The outer face of a membrane β-barrel is a difficult chemical problem for a small binder. It is curved, offers few pockets, and displays side chains suited to lipid, with more polar loops at its rims. The target here was an outer membrane protein beta-barrel domain-containing protein, and the starting design was a 64-residue minibinder of two helices joined by an acidic loop. All structures and binding effects described here were computed, not measured.

Target sequence: MRKIFPFILLGMSSSFVHADLASYLPEAKLKNANVSTLNAGAGITQQMAHLQGEWVNPYGIAYAKAGFFINGDNEPAGQVGFRYPVILSGTEKNGYYLGVYGGSLRSKATRNDDKVAYGGGVDLSYVWLNKERISTLSVGLGVGSELHDGNATILERKPLLQIAYTLSVGL

Starting binder sequence: QEEKEILELLRSILKVLVKVFKEFIKEYIEDDDDDDDDDEIDKIGAEIALEFLDAVEEALRQQQ

Predicted structure:
Amino acid sequence: MRKIFPFILLGMSSSFVHADLASYLPEAKLKNANVSTLNAGAGITQQMAHLQGEWVNPYGIAYAKAGFFINGDNEPAGQVGFRYPVILSGTEKNGYYLGVYGGSLRSKATRNDDKVAYGGGVDLSYVWLNKERISTLSVGLGVGSELHDGNATILERKPLLQIAYTLSVGL
Amino acid sequence: QEEKEILELLRSILKVLVKVFKEFIKEYIEDDDDDDDDDEIDKIGAEIALEFLDAVEEALRQQQ
Repeated sequence: MRKIFPFILLGMSSSFVHADLASYLPEAKLKNANVSTLNAGAGITQQMAHLQGEWVNPYGIAYAKAGFFINGDNEPAGQVGFRYPVILSGTEKNGYYLGVYGGSLRSKATRNDDKVAYGGGVDLSYVWLNKERISTLSVGLGVGSELHDGNATILERKPLLQIAYTLSVGL
Repeated sequence: QEEKEILELLRSILKVLVKVFKEFIKEYIEDDDDDDDDDEIDKIGAEIALEFLDAVEEALRQQQ
């Protein structure tokens, strides 16, 4: 069952890569995209469960996330970011985006309380724009603050994988 | 135009980033600890990420 799930996702991704090259434009512009300008939603970003707002503007998608880490003591968390389209296809303007993000990356338990590493990173996203909703799958690498519990390092300053899935609806 | 040159540069940067991401994720899978819950979820996520990165590479090839 688990091996079939990646193949299903890959099949959908393969359909996206067969998009007509003649419809691509060197676009940072998303005017006439069939989607609402302001959108609200929810998602999971690595271990952060959150709500979000997304602003679809002619140059890309700006967003803010607010929620909490679901591991440990549920520390409050947030991120902001921006996605720029690099490969778009069709009239729906679905496609691949290159993005940057910053905010809360990880939460680690200590003897007294959970600590949150803050930082930023870059990500690659596929965004499905639809008049009723925006779906986004993201893979990112970020670097955050080093965390300690006394003399022990519990989170090293090294690249941190971030996988996110979010769903928003038009307001 | 300048916008076309910027987009071509971003696509070139994207090609490099995909290779870097794939290398990191493969090490992430090989270097994981033996923790029950996190290991399975992390491995599933990493496999999804590798499949996603393969799709990005294919899309970049079709831009030529």

Each candidate was made by mutating the running best, initially the starting design, and was compared with it. Mutations always refer to the binder.

## Candidate 1

R11->I, F21->Q, L60->V and Q62->E were made together. R11 had hydrogen-bonded to the backbone of target V86, F21 had lain across target V122, L124, V139, G140 and L141, and L60 had met target I87. Q62 had no steady partner.

The candidate was far less likely to bind, by the model, and could not be placed reliably on the barrel. Putting an amide against the nonpolar patch under position 21 was a plausible cause, although the other mutations may have contributed.

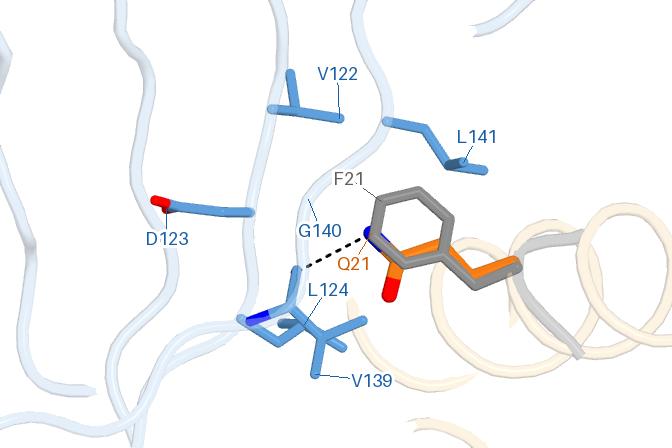
F21->Q near target V122, L124, V139 and L141, with the old side chain gray, the new one orange and target residues blue. The close-ups each come from a single predicted structure, whose polar contacts are dashed; some don't hold up in repeat predictions, and the text doesn't count them.

## Candidate 2

This candidate combined V18->Y, D38->E, F52->W and Q63->F. V18 and D38 had only grazed target L124 and Q47, respectively. F52 had rested on target Y96, L124, S125, Y126 and V139, and Q63 on target I87.

The mutations were predicted to impair binding severely, and no dependable pose emerged. Larger aromatic side chains may have crowded the interface, particularly at 18 and 52, which both faced target L124.

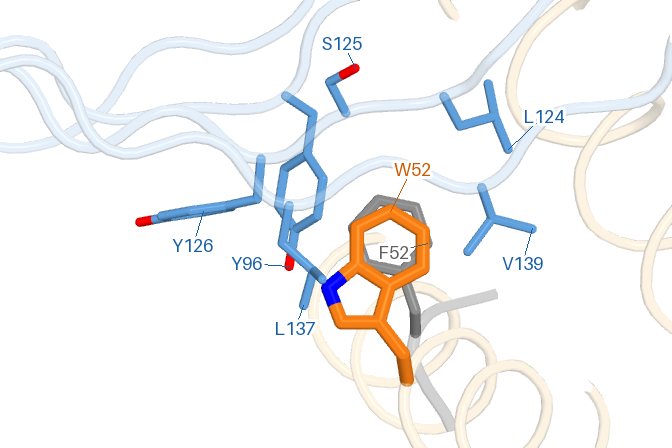
F52->W among target Y96, L124, Y126 and V139.

## Candidate 3

F21->Q was paired with F24->I. In helix 1, F21 had covered the target patch around V122 and L141, while F24 had contacted target L141 and P159.

The modelled interaction got weaker, and the binder's position became uncertain. These neighboring rings probably formed a continuous nonpolar surface that glutamine and the smaller isoleucine could not reproduce.

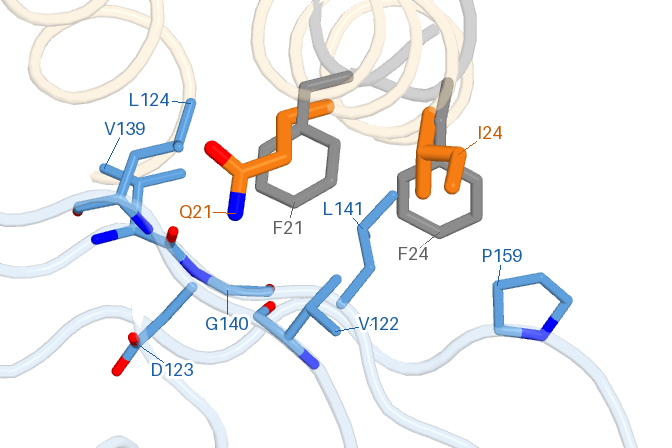
F21->Q and F24->I, overlaid on the earlier pose, with target V122, L141 and P159.

## Candidate 4

The mutations were F21->L and A55->V. F21 had spanned the target strands bearing L124 and V139, and A55 had brushed target Y96.

A large destabilization of the complex was predicted, with no reliable pose. Leucine kept position 21 nonpolar, so the breadth of the phenyl ring may have mattered too. Alternatively, β-branched valine may have fitted poorly in helix 2.

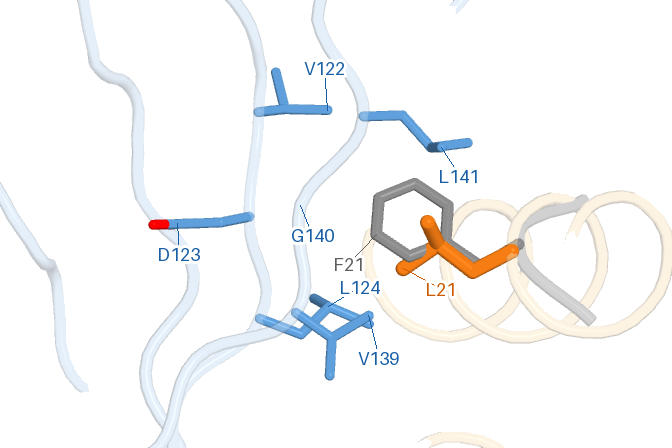
F21->L, overlaid on the earlier pose, with target V122, L124, V139 and L141.

## Candidate 5

L10->D accompanied I48->Q, A49->Q and E51->S. L10 had leaned on target Y84 and A49 on target V139, whereas I48 and E51 made no persistent target contact.

By the model, binding became much less likely, and the geometry was unresolved. Burying a carboxylate at 10 would be costly, and glutamine may have been too long and polar for the space at 49.

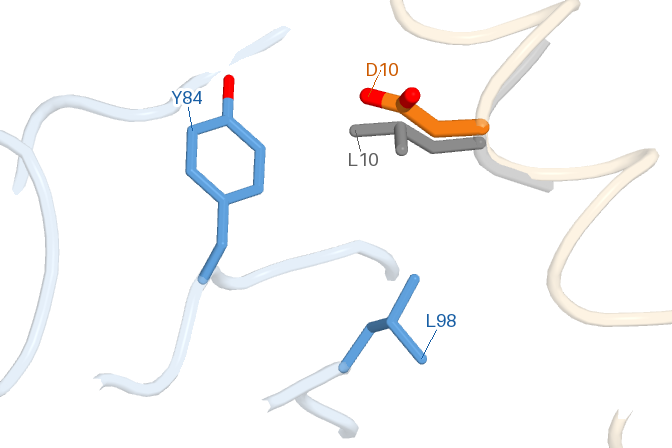
L10->D, overlaid on the earlier pose, near target Y84 and L98.

## Candidate 6

Y28->T and I44->T placed a threonine in each helix. Neither original residue had steadily touched the target.

The pair was predicted to impair binding and gave no trustworthy pose. Target contacts did not explain this, though threonine's modest helix propensity or poorer packing between the helices might.

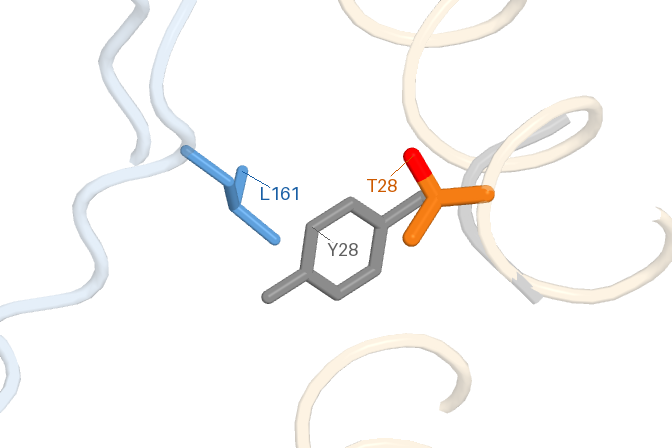
Y28->T, overlaid on the earlier pose, near target L161.

## Candidate 7

K4->E, F21->Q, I48->L and L60->V were introduced. F21 had occupied the patch between target V122 and L141, and L60 had contacted target I87. K4 and I48 lacked steady partners.

The modelled interaction weakened, leaving the placement in doubt. Glutamine at 21 had now accompanied a predicted loss in several combinations, which implicated it without isolating it.

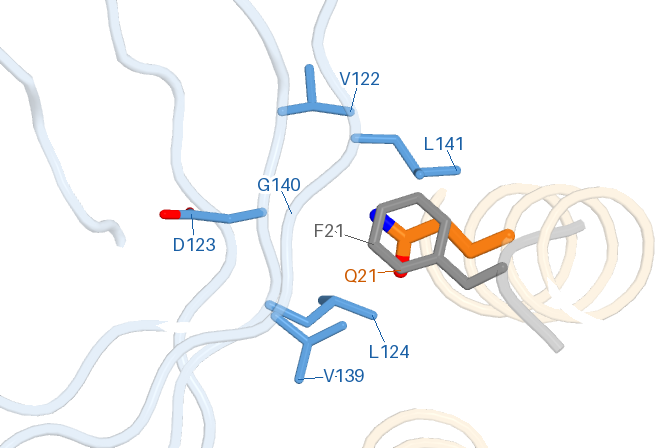
F21->Q against target V122, L124, V139 and L141.

## Candidate 8

I44->L and L60->W both lay in helix 2. I44 had no regular target contact, while L60 had rested against target I87.

These mutations were predicted to destabilize the complex, and no clear binding mode was found. The indole may have been too bulky beside target I87, but a role for position 44 could not be excluded.

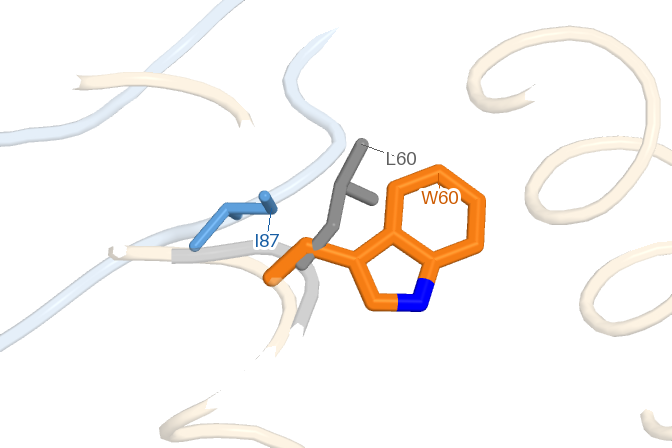
L60->W beside target I87.

## Candidate 9

E2->Q was combined with I25->L. E2 had no stable partner, and binder I25 had contacted target L161.

Predicted binding was essentially unchanged, and the running best was kept. The new glutamine reached target Y24, and the leucine still met target L161. That contact apparently accepted either aliphatic shape.

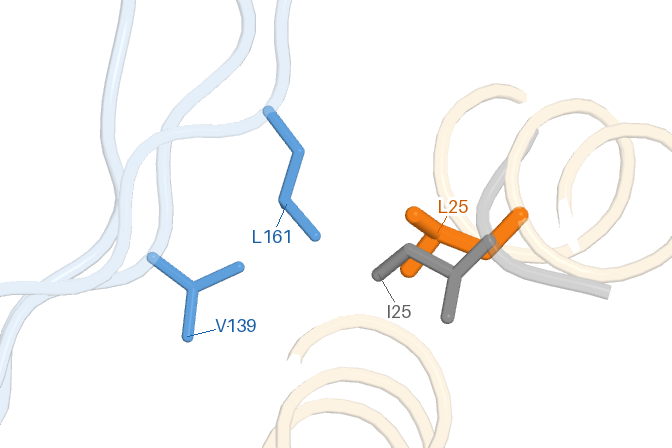
I25->L near target V139 and L161.

## Candidate 10

This candidate carried L10->F, L14->W, F21->K and L53->K. L10 had contacted target Y84, L14 target V86 and L124, and F21 the target patch around V139. L53 had skimmed target L124.

The modelled interaction became far weaker, with no settled pose. Lysines facing a lipid-adapted surface would probably lose hydration without finding a countercharge, and the new rings may have added crowding.

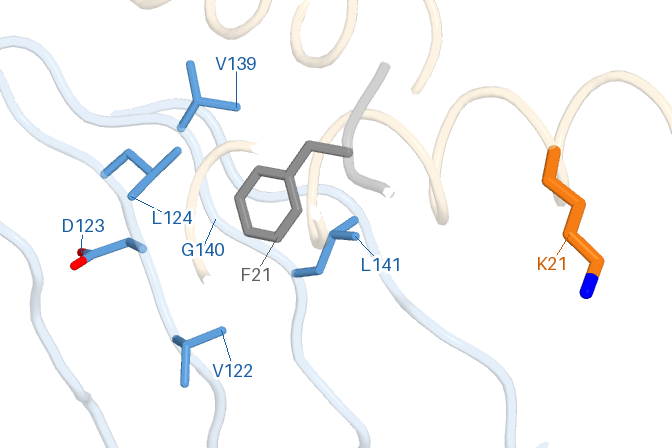
F21->K, overlaid on the earlier pose, with target V122, L124, V139 and L141.

## Candidate 11

D42->L and G45->I altered the early turns of helix 2. D42 had lightly touched target Q46, and G45 target I163.

Binding was predicted to be greatly impaired, and the binder could not be positioned with confidence. Those faint contacts explained little. Possibly a polar group was needed near target Q46, or isoleucine's β-branch did not fit at 45.

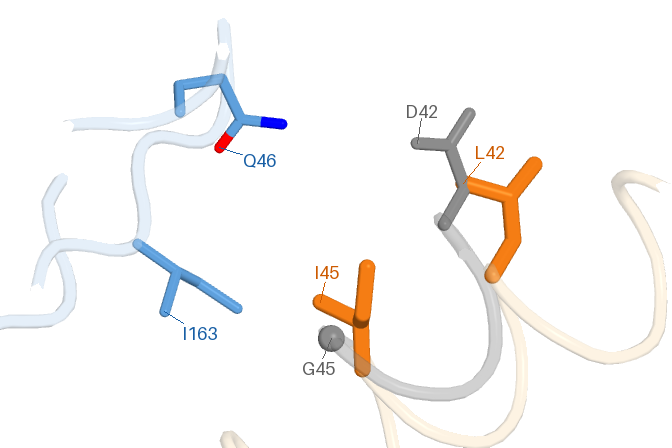
G45->I and D42->L near target Q46 and I163.

## Candidate 12

L7->Q and Y28->Q put glutamines toward both ends of helix 1. L7 had lain against target P26 and V86, and Y28 had no lasting target contact.

The candidate was more likely to bind, by the model, and became the running best. Q7 only grazed target K29, Y84 and V86, and Q28 brushed target K158, so the contacts did not account for the gain. Amides may have suited these lysine-bearing margins better than hydrophobic side chains.

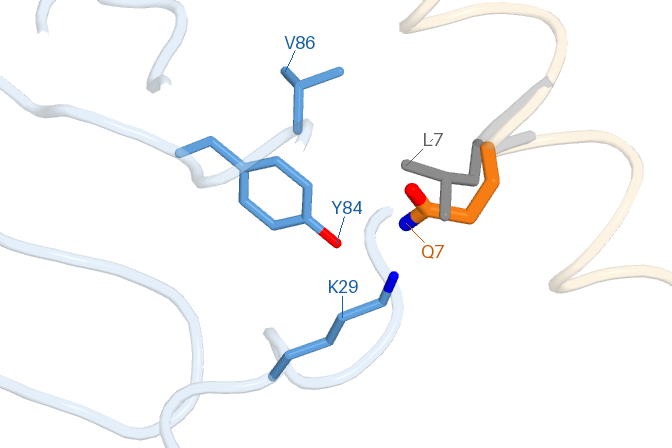
L7->Q with target K29, Y84 and V86, the old binder overlaid on the new pose.

## Candidate 13

The mutations were I6->R, D42->E, F52->W and L60->K. In the running best, I6 contacted target P26, D42 hydrogen-bonded to target Q46, and L60 met target I87. F52 sat among target Y96, L124, S125, Y126, L137 and V139.

The set was predicted to destabilize the complex strongly, and no pose was dependable. Tryptophan may again have overfilled the site at 52, while lysine at 60 placed charge beside a hydrocarbon side chain.

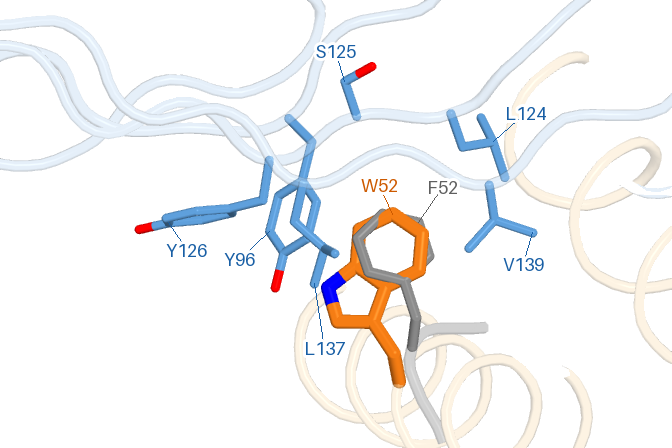
F52->W with target Y96, L124, Y126 and L137.

## Candidate 14

V18->E was made with F52->S. V18 had marginal contact with target L124, while F52 had covered the target surface from Y96 to V139.

The model made this candidate far less likely to bind and left its position undefined. Serine would abandon most of the ring's packing, and glutamate would bring charge to the same nonpolar region. With the tryptophan candidates, this suggested a narrow size preference at 52.

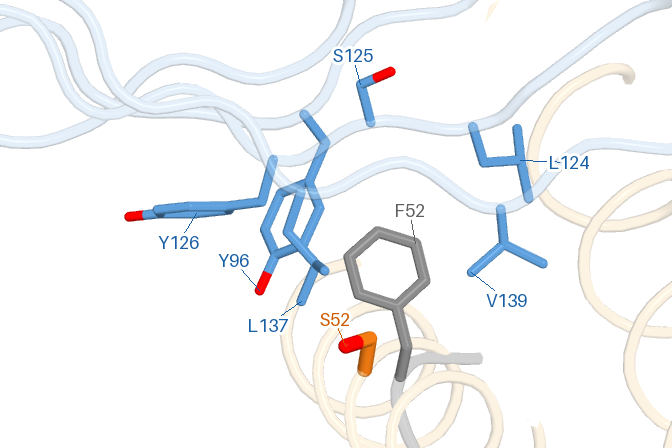
F52->S among target Y96, L124, Y126 and V139.

## Candidate 15

R11->L and V56->L added a leucine to each helix. R11 by then only brushed target V86, and V56 rested on target Y96.

The modelled interaction got stronger, and both mutations were carried forward. L11 nestled against target V86 and I87, while L56 kept target Y96 and also reached L124. Binder Q7 now hydrogen-bonded to target K29 and the backbone of V86. Fuller nonpolar packing and these bonds probably outweighed a new like-charge approach between binder E3 and target E27.

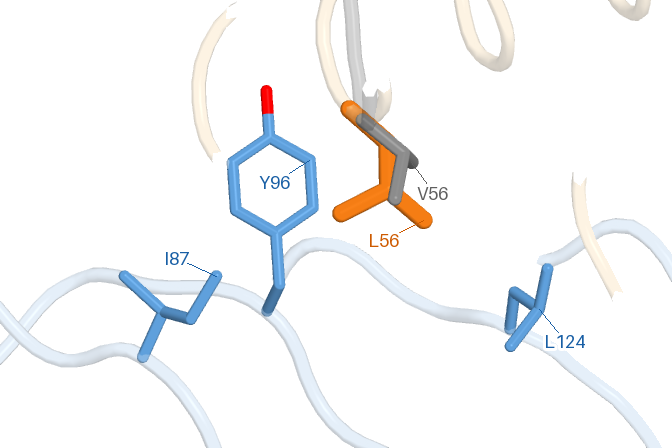
V56->L near target I87, Y96 and L124.

## Candidate 16

Q7->V and V18->H were combined in helix 1. Q7 had hydrogen-bonded to target K29 and the V86 backbone, and V18 had lightly touched target L124.

A large impairment of binding was predicted. Neither new residue held a steady contact, and binder A49 and L56 lost their packing with target I163 and L124, respectively. Valine could not replace the amide's hydrogen bonds, and histidine may have disturbed the seating of the helices.

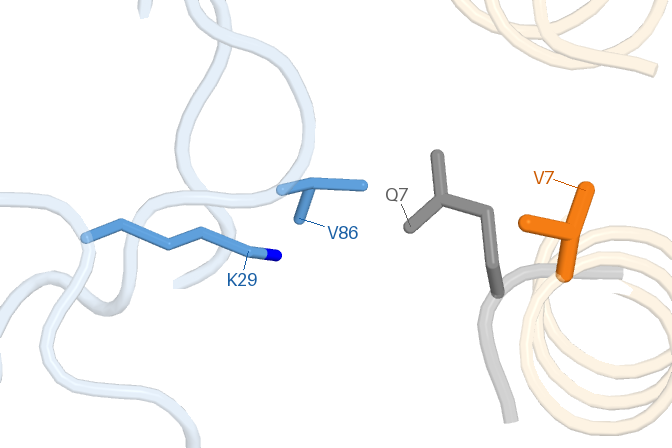
Q7->V near target K29 and V86.

## Candidate 17

L14->M, I41->Y, G45->L and E51->A were made together. L14 had contacted target V86, L98 and L124, and I41 target L161. G45 had grazed target I163, and E51 had no steady partner.

The mutations were predicted to stabilize the complex, making this the running best. M14 kept the leucine's partners and added target Y96 and Y97. Y41 lay against target Q46 and hydrogen-bonded to its backbone, L45 met target Q46 and I163, and A51 stayed clear. Binder I13 and L17 also gained contacts with target L98 and V122, respectively.

Broader packing was the likely reason, though no single mutation could be credited. Position 45 evidently had room for a side chain, so the earlier loss with isoleucine may have reflected its branching or the accompanying D42->L.

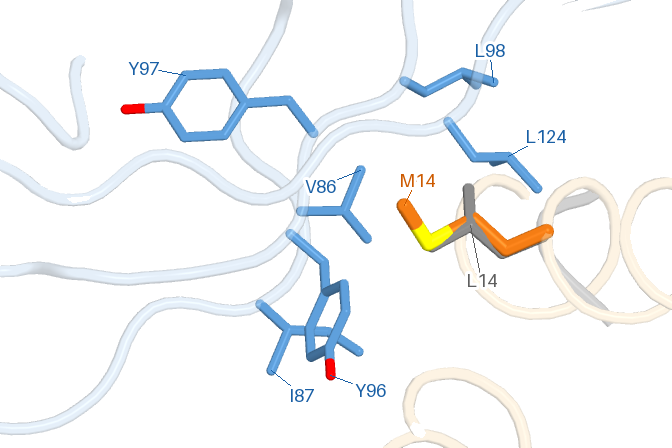
L14->M among target V86, Y96, Y97, L98 and L124.

## Candidate 18

I6->R was paired with V16->A. I6 had rested on target P26, and V16 had no consistent target contact.

The modelled interaction stayed about as strong, so neither mutation was retained. R6 skimmed target S23, Y24 and L25, A16 remained without a partner, and binder I13 lost its contact with target L98. This peripheral site apparently tolerated charge, suggesting that the loss in candidate 13 came from its other mutations.

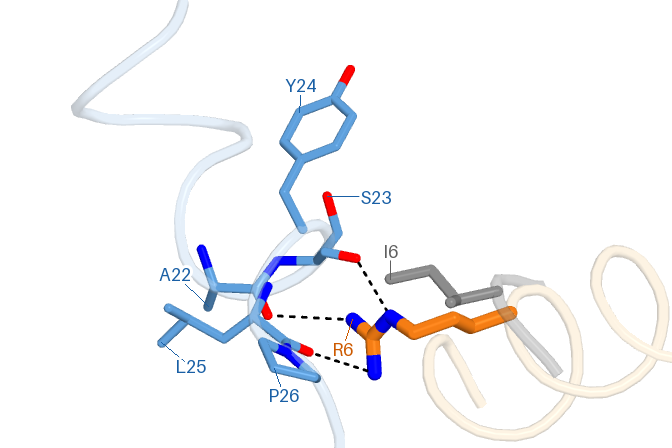
I6->R near target S23, Y24, L25 and P26.

## Final design and preferences of the site

Candidate 17 was the best design overall. It carried L7->Q, R11->L, L14->M, Y28->Q, I41->Y, G45->L, E51->A and V56->L. By the model, it was far more likely to bind than the starting design, and its interface was predicted with confidence.

Final binder sequence: QEEKEIQELLLSIMKVLVKVFKEFIKEQIEDDDDDDDDDEYDKILAEIALAFLDALEEALRQQQ

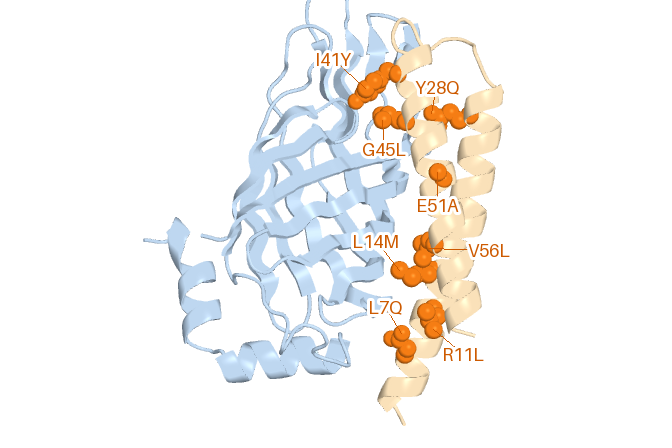
The final complex, with the target pale blue, the binder pale orange and side chains that differ from the start as orange spheres.

The predictions favored a broad nonpolar face centered on binder F21 and F52, covering target Y96, V122, L124, Y126, V139 and L141, with binder F24 extending it to target P159. Around these rings they favored leucine at 10, 11, 17, 45, 56 and 60, methionine at 14, a small residue at 49, and isoleucine or leucine at 25. At the rims they favored side chains able to hydrogen-bond: binder Q7 with target K29 and the V86 backbone, D38 with target Q47, and Y41 with the target Q46 backbone.

Most of these preferences were inferred from combined mutations or from contacts alone. Within that limit, the predictions argued against replacing either central phenylalanine, placing charged or polar groups on the nonpolar face, putting tryptophan at 14, 52 or 60, and removing the amide at 7.